Changing an antibody's side chains against a Trametes cupin

The target was a cupin type-2 domain-containing protein from Trametes, with this sequence: MARFQPNTQPPKGFAIFRNIQELASESDKFRRVVWTGTHSQFVIMTVPVGGEIGQETHTVDQHLFFLSGKGQAIQDGTQTNEIHPGDLVIVPAGTLHNFKNLGPTPLIVATIYAPAEHKADTVHDSLEQGEKLEEEGKDEPPSWAKAK

The starting antibody Fv, numbered sequentially along each chain, was: VH: DVQLQESGPSLVKPSQTLSLTCSVTGDPRKVLVLSWIRKFPGNRLEYMGYVTLRGVTLYNPSLKSRISITRDTSKNQYYLDLNSVTTEDTATYYCANYKGKYWGQGTLVTVSA VL: DIVLTQSPATLSVTPGNSVSLSCRASQSIGTKLHWYQQKSHESPRLLIKYATLLLSGIPSRFSGSGSGTDFTLSINSVETEDFGMYFCQQSRNNPYTFGGGTKLEIK

The two are predicted to dock like this:
């Protein structure tokens, strides 16, 4: 099992993550921040069977690379598209969005926020736990990684 | 730390358009999707619809022919227009962020001849 | 439309006692049920989202439970500031809908 050691200080060089499909599959957490830079943040997510990422909007762009499972992208609460392994969805800042797991297996996602959206060492066990931490102000990105 | 405030006329005549403004001050990142809700006499609440930061709307189907929710990003203001009002539209009107944490104070609008 | 039925319509309680307020949905809404408090001349105040998640700043005597069609808001040891109206709201389907409310009043 790969060890997850997210950086909490600005990175000083490039980082290499070998075989991101295997890396993402080793985490069973709903959300796990892997790496945070001054301009972007790499996060992996596991959405359980019957689950969803949650309807939300944010002030940053998000790229979602779907690695395994079958999903549904929902734009603005109304427009839907089926999502399959190998697909990329790009959510521009300000877009109301959600992603649901439609399949019988976990939906595995590698995602990049630009700039960072989450605390540098965030781990959310579930959608509900993550929402609680965000409500409590306990999931803010580092000051050196915040949107300007 | 965000504040919402409704403004507009308190009295509107039947068949006219009810027009309200929601002004947002403070952290704009707290209000990315803005909703309008109204409370009728007798404590019945109705969700009217929302507008997203990108200008996309979702309306309660019962109001779809009469409602318009819009925004002006340069003023941090959101607008509700409800056409062809009747006395049945008498209510206290609220703006709120989509997730429901931040609400305006509400404004009573009476529709009466 | 998803109909939310709240019961009882009025609940009289002596401060210090505990109460439970019911909200029933006409079809399953999963956990997409939220609870609001509204006191006279005030705006609604969100207490609980997603059936069980207590918002920051809301006293711990408030709790929520349930999923699917049956939901409960519980207040342990009611205080005088708790009297007012309580509404449930679903966010599963458009139009989002509110329950008819429960009035919590002093006995």
């Amino acid at each position: 099992m790969a060890r997850f050691q997210p950086n909490t200080q600005p990175p000083k060089g490039f980082a290499i993550f070998r075989n991101i499909q295997e890396l993402a599959s080793e985490s069973d957490k709903f959300r796990r921040v892997v790496w945070t830079g001054t301009h972007s943040q790499f996060v992996i997510m596991t959405v359980p069977v019957g689950g969803e990422i949650g309807q939300e909007t944010h002030t940053v762009d998000q790229h979602l690379f779907f690695l395994s499972g079958k999903g549904q992208a929902i734009q603005d609460g109304t427009q839907t598209n089926e999502i399959h392994p190998g697909d990329l969805v790009i959510v521009p800042a300000g877009t109301l969005h959600n992603f649901k797991n439609l399949g019988p297996t976990p939906l595995i996602v590698a995602t990049i926020y630009a700039p960072a959206e989450h605390k540098a060492d965030t781990v959310h066990d579930s959608l509900e736990q993550g929402e609680k931490l965000e409500e409590e102000g306990k999931d803010e990105p580092p000051s050196w990684a915040k949107a300007k | 730390d965000v504040q919402l405030q409704e403004s507009g006329p308190s009295l509107v005549k039947p068949s006219q358009t009810l027009s309200l403004t929601c002004s947002v001050t403070g952290d704009p990142r707290k209000v990315l999707v803005l909703s309008w809700i109204r409370k009728f006499p007798g404590n019945r609440l109705e969700y009217m619809g929302y507008v997203t930061l990108r200008g996309v709307t979702l309306y309660n189907p019962s109001l779809k022919s009469r409602i318009s929710i819009t925004r002006d990003t340069s003023k941090n203001q959101y607008y509700l227009d409800l056409n062809s009002v009747t006395t049945e539209d008498t209510a206290t009107y609220y703006c709120a962020n989509y997730k429901g944490k931040y609400w305006g104070q509400g404004t009573l609008v009476t529709v009466s001849a | 439309d998803i109909v939310l039925t709240q019961s009882p319509a009025t609940l009289s309680v002596t401060p210090g006692n505990s109460v439970s307020l019911s909200c029933r949905a006409s079809q399953s809404i999963g956990t997409k049920l939220h609870w609001y408090q509204q006191k006279s001349h005030e705006s609604p105040r969100l207490l609980i989202k997603y059936a069980t998640l207590l918002l920051s700043g809301i006293p711990s005597r408030f709790s929520g439970s349930g999923s699917g069609t049956d939901f409960t808001l519980s207040i342990n040891s009611v205080e005088t500031e708790d009297f007012g109206m309580y509404f449930c709201q679903q966010s599963r389907n458009n139009p989002y809908t509110f329950g008819g409310g429960t009035k919590l009043e002093i006995k």

All structures and all shifts in binding were computed predictions, and none was checked by experiment.

The first variant, heavy-chain L32N, left predicted binding about where it was. In CDR-H1, the leucine had rested against the target's loop residues Thr57, His58 and Thr59. Asparagine touched only Thr57, but formed a hydrogen bond with it. One polar bond seems to have roughly paid for a broader nonpolar contact, and the starting design remained the parent, the best design so far.

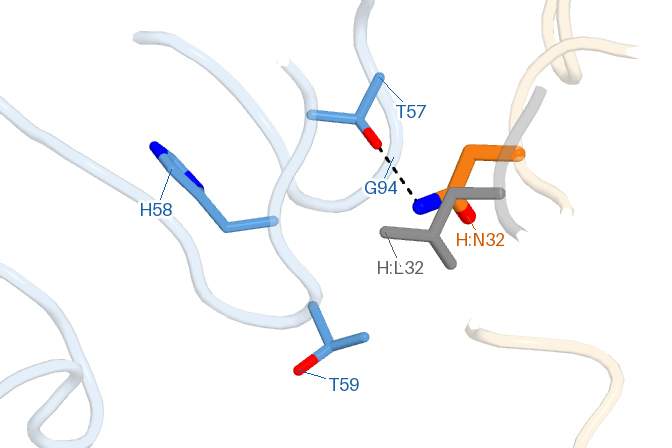
Heavy-chain L32N beside target Thr57, His58 and Thr59, with the old side chain gray, the new one orange and the target's residues blue. Each close-up shows one of several predicted models, with close polar atoms joined by dashes; the text follows the consensus of the predictions, so the two can differ.

Heavy-chain L53F + light-chain R92Y brought a predicted gain. In CDR-H2, phenylalanine lay against target Gly94 as leucine had, offering a flat ring to the exposed backbone of a glycine. In CDR-L3, arginine had sat near target Lys100, positive beside positive, whereas tyrosine made no lasting contact. Better packing, relief of repulsion or both could have helped. The two changes went forward together in the new parent.

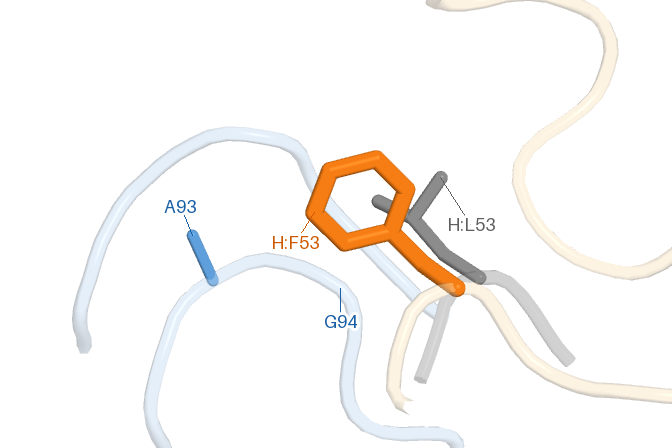
Heavy-chain L53F with target Ala93 and Gly94.

Light-chain L53F, in CDR-L2, gave a predicted loss and was dropped. Leucine had leaned on Glu131 and Lys132 in a target helix, while phenylalanine reached only Glu128. Nearby, light-chain Lys49 switched its salt bridge from target Glu135 to Glu131, and light-chain Ser56 lost hydrogen bonds to Glu135. The rigid ring probably disturbed how the loop sat along the helix.

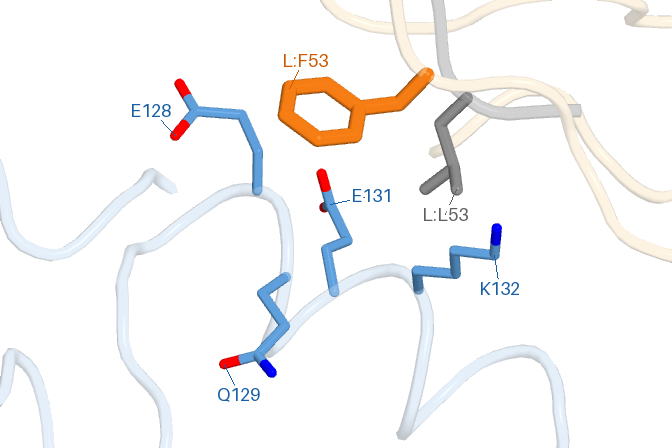
Light-chain L53F with target Glu128, Glu131 and Lys132.

The framework change light-chain K49H also produced a predicted loss. Lysine had formed a salt bridge with target Glu135, and histidine found no stable partner. Being shorter and mostly uncharged at neutral pH, it was presumably a poor match for this acidic helix. The parent kept its lysine.

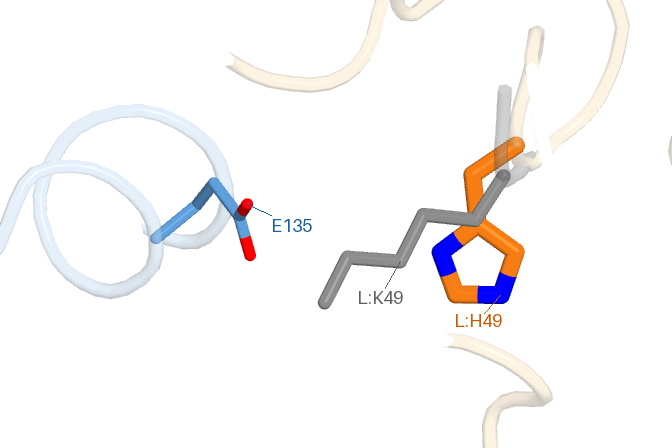
Light-chain K49H with target Glu135.

With light-chain L53I came a predicted gain, and the variant became the parent. Isoleucine preserved the contacts with target Glu131 and Lys132 and added Glu128. Light-chain Lys49 also settled against target Glu135, although light-chain Ser56 lost a bond to that residue's backbone and heavy-chain Leu32 left target His58. Isoleucine is the same size as leucine but branches closer to the backbone, so the benefit probably came from shape.

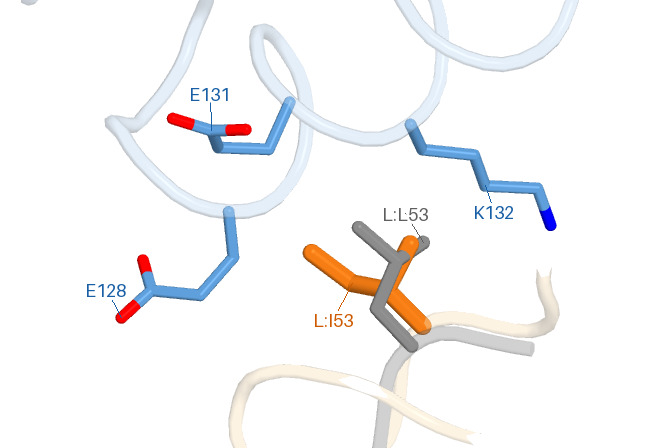
Light-chain L53I beside target Glu128, Glu131 and Lys132.

Heavy-chain Y50S led to a predicted loss and was set aside. This CDR-H2 tyrosine had done two jobs, hydrogen bonding to the backbone of target Asp76 and packing against target Leu96. Serine did neither, and the contacts of heavy-chain Thr52 with target Asp76 and heavy-chain Leu58 with target Thr78 went too. A hydroxyl was apparently of little use without the ring that held it out to the target.

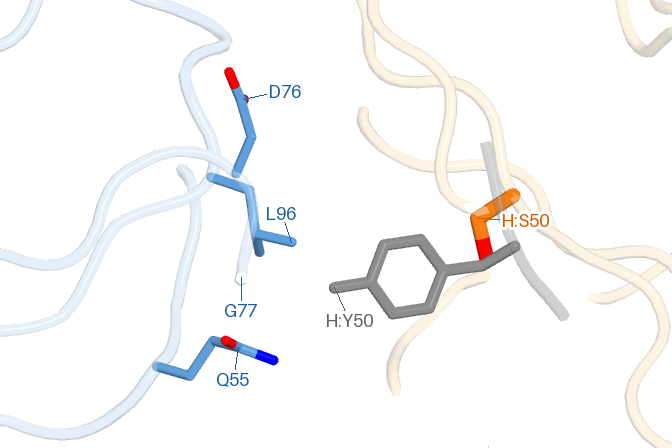
Heavy-chain Y50S with target Asp76, Gly77 and Leu96.

For heavy-chain T52Y + Y98W, the predicted loss was large. Thr52 in CDR-H2 had hydrogen bonded to target Asp76, Tyr98 in CDR-H3 had done the same with target Gln55, and both had touched target Leu96. The variant could not be placed reliably on the target, so its contacts were unknown. Two bigger side chains may have crowded the space around Leu96, but neither could be blamed alone. Both were discarded.

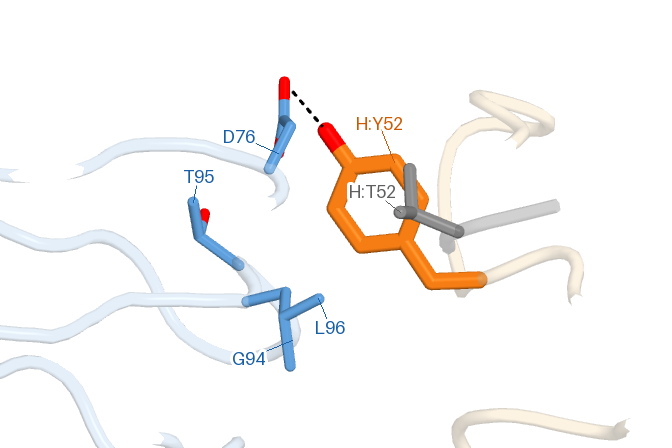
Heavy-chain T52Y with target Asp76, Thr95 and Leu96.

Light-chain I53R caused a large predicted loss, and isoleucine stayed. Arginine made a salt bridge with target Glu131 and still touched Glu128, but gave up the packing against Glu131 and Lys132. Light-chain Lys49 and Ser56 each lost a contact with target Glu135 as well. Taken with the phenylalanine result, this suggested that a compact aliphatic group suited the spot better than a bulkier one, even one of complementary charge.

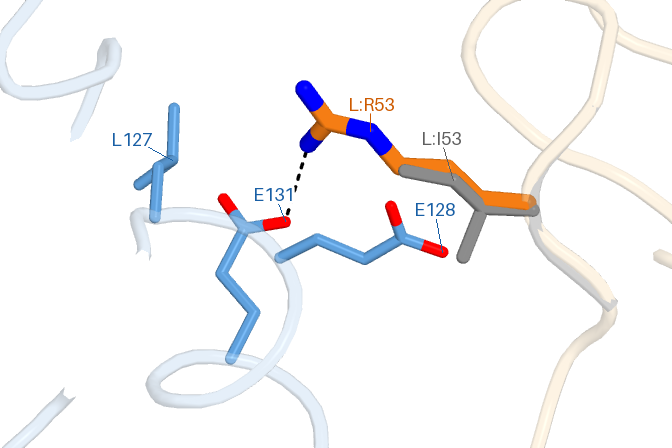
Light-chain I53R with target Leu127, Glu128 and Glu131, the old binder superimposed on the new pose.

Heavy-chain R29Q + light-chain T31Y made no clear difference to the prediction. In CDR-H1, glutamine lay against target Thr59 just as arginine had, so that contact did not seem to need a charge. In CDR-L1, threonine had only grazed target Glu128, while tyrosine reached Leu127. Heavy-chain Lys99 also met target Glu56. The extra contacts brought no evident advantage, and the parent stood.

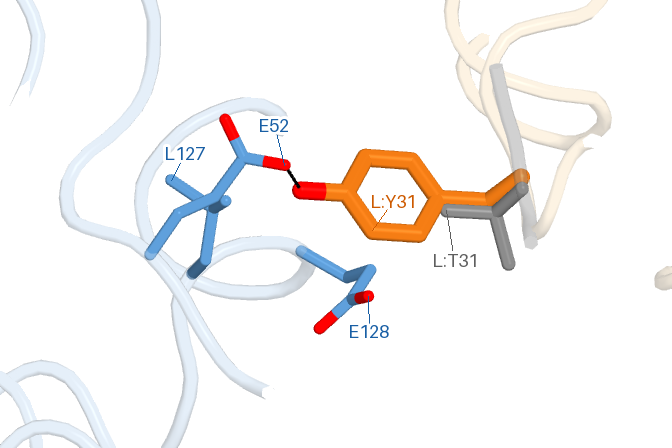
Light-chain T31Y with target Glu52, Leu127 and Glu128.

Heavy-chain R54H yielded a predicted gain and was carried forward. The CDR-H2 arginine had simply rested on target Thr95. Histidine kept that contact and added hydrogen bonds to Thr95 and to the backbone of target Ala93, while heavy-chain Leu32 regained target His58 and Thr59. A compact ring whose nitrogens can donate or accept hydrogen bonds plausibly fitted this loop better than a long, flexible chain.

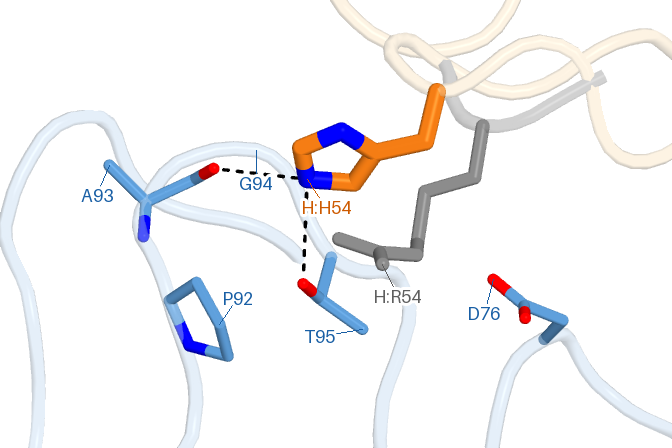
Heavy-chain R54H beside target Ala93, Gly94 and Thr95.

The CDR-H1 pair heavy-chain L32F + V33T came out as a predicted loss and was not kept. Phenylalanine held on to target Thr57 and Thr59 but exchanged His58 for Gly94. Threonine only brushed target Thr57 and Leu96, where valine had packed against Leu96. Other contacts disappeared too, including that of heavy-chain Arg29 with target Thr59. The cause could have been the added bulk, the polar group beside a leucine, or both.

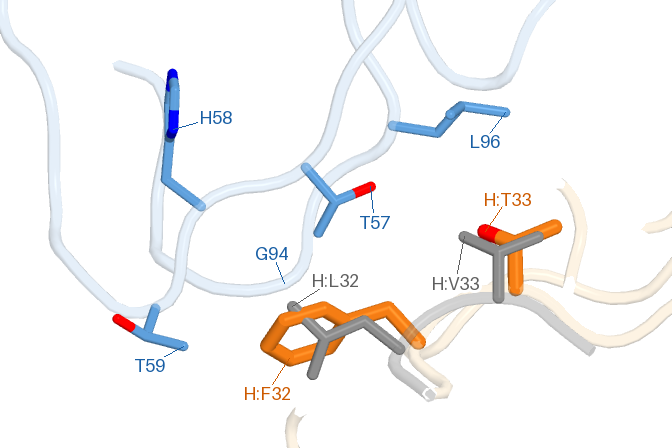
Heavy-chain L32F + V33T with target Thr57, His58, Thr59, Gly94 and Leu96.

Light-chain K32R, in CDR-L1, resulted in a predicted loss. Lysine had formed a salt bridge with target Glu52 while lying close to the positive charge of target Lys100. Arginine kept the bridge and avoided that like-charge pairing, so the contacts did not explain the outcome. Lysine remained in the parent.

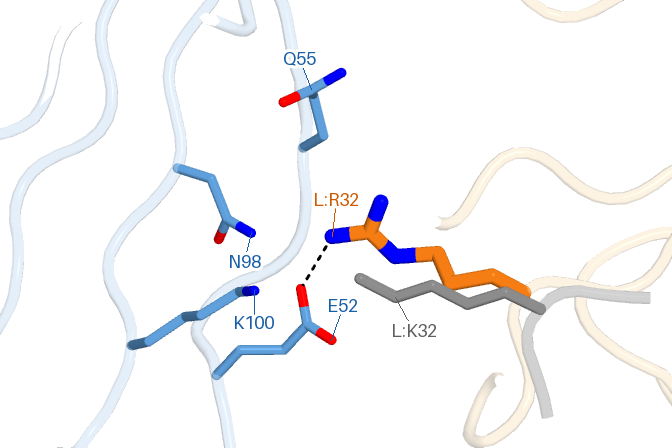
Light-chain K32R with target Glu52, Asn98 and Lys100.

Predicted binding was essentially unchanged by light-chain Y50N, which was not adopted. The CDR-L2 tyrosine had only skimmed target Gln55 and Glu131, and asparagine formed a hydrogen bond to Glu131. However, the salt bridges from light-chain Lys49 to target Glu131 and from heavy-chain Lys101 to target Glu135 were lost. These effects may have cancelled.

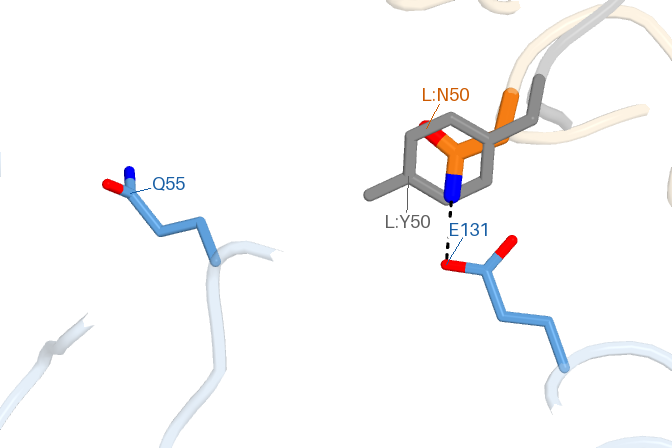
Light-chain Y50N with target Gln55 and Glu131.

Heavy-chain L58Y was likewise predicted to be neutral. In CDR-H2, leucine had packed against target Thr78, which the larger tyrosine hardly touched. The light chain picked up contacts along the target helix, while heavy-chain Lys101 lost its salt bridge to target Glu135. The ring seemed to redistribute contacts without improving the overall fit, and the parent was retained.

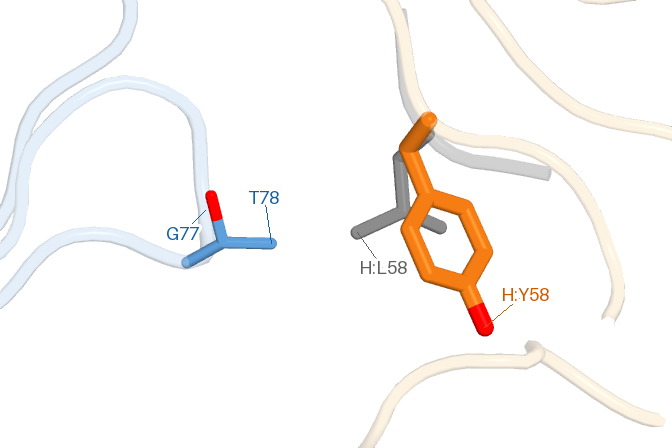
Heavy-chain L58Y with target Gly77 and Thr78.

Heavy-chain V33L + Y50N showed a predicted loss and went no further. Leucine touched target Leu96 as valine had, but asparagine lost both the tyrosine's contact with Leu96 and its bond to the backbone of target Asp76. A new hydrogen bond from light-chain Tyr96 to target Gln55 apparently did not compensate. The earlier serine variant made the missing tyrosine the likelier cause, though V33L was never tested alone.

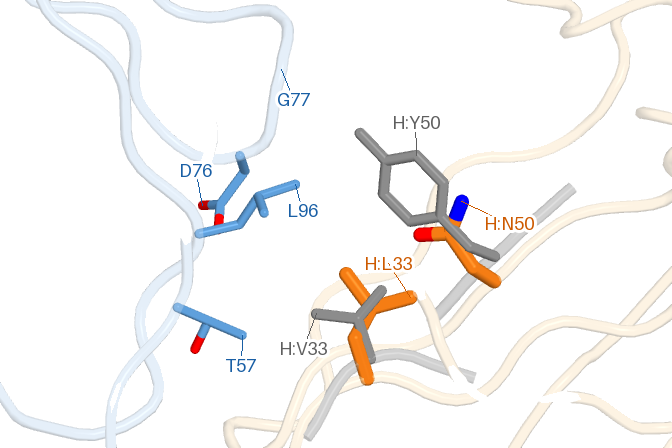
Heavy-chain V33L + Y50N with target Thr57, Asp76 and Leu96.

Light-chain G30K gave neither a predicted gain nor a loss. The CDR-L1 glycine had made no consistent contact, and lysine only just reached target Gly50. Elsewhere, heavy-chain Tyr98 lost its packing with target Gln55 and heavy-chain Lys101 its salt bridge, while light-chain Lys32 was no longer close to target Lys100. A side chain at this edge seemed to offer little, and the parent stayed.

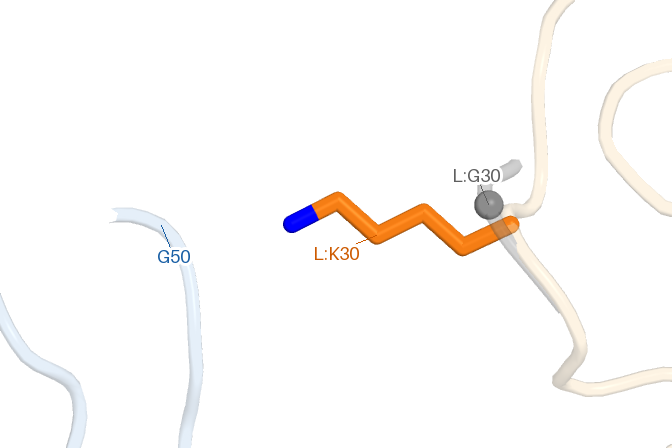
Light-chain G30K with target Gly50.

The best design overall combined heavy-chain L53F + R54H with light-chain L53I + R92Y, for a large predicted gain over the start. Its sequence was: VH: DVQLQESGPSLVKPSQTLSLTCSVTGDPRKVLVLSWIRKFPGNRLEYMGYVTFHGVTLYNPSLKSRISITRDTSKNQYYLDLNSVTTEDTATYYCANYKGKYWGQGTLVTVSA VL: DIVLTQSPATLSVTPGNSVSLSCRASQSIGTKLHWYQQKSHESPRLLIKYATILLSGIPSRFSGSGSGTDFTLSINSVETEDFGMYFCQQSYNNPYTFGGGTKLEIK

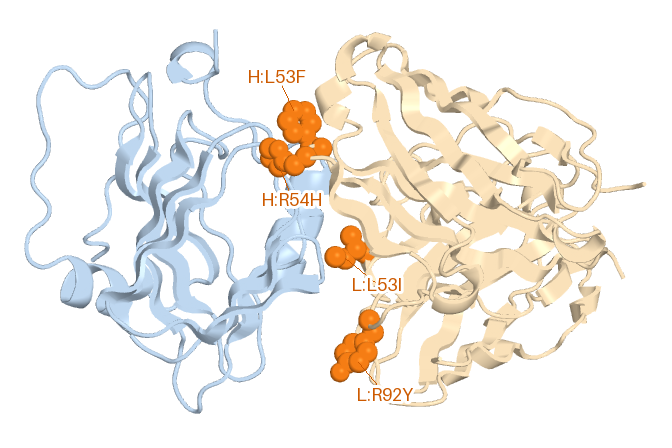
The whole final complex, with the target pale blue, the binder pale orange and the side chains that differ from the start as orange spheres.

So what did this target want? Around its Leu96 and Asp76, the predictions favored a tyrosine at heavy-chain position 50, able both to pack and to hydrogen bond, alongside heavy-chain Val33, Thr52 and Tyr98. Against the target loop from Ala93 to Thr95, they favored a compact hydrogen-bonding ring, heavy-chain His54. Heavy-chain Phe53 and an uncharged light-chain Tyr92 were favored as a pair.

Along the target helix from Glu128 to Glu135, the predictions favored a compact, branched hydrophobe, light-chain Ile53, with light-chain Lys49 supplying positive charge and Ser56 hydrogen bonds. Opposite target Glu52, they preferred lysine to arginine at light-chain position 32.

They argued against small polar residues at heavy-chain position 50, enlarging heavy-chain positions 52 and 98 together, pairing added bulk and polarity at heavy-chain positions 32 and 33, and placing phenylalanine or arginine at light-chain position 53. New polar bonds accompanied a predicted gain when the side chain also kept its packing, as heavy-chain His54 did, and brought none when they replaced it.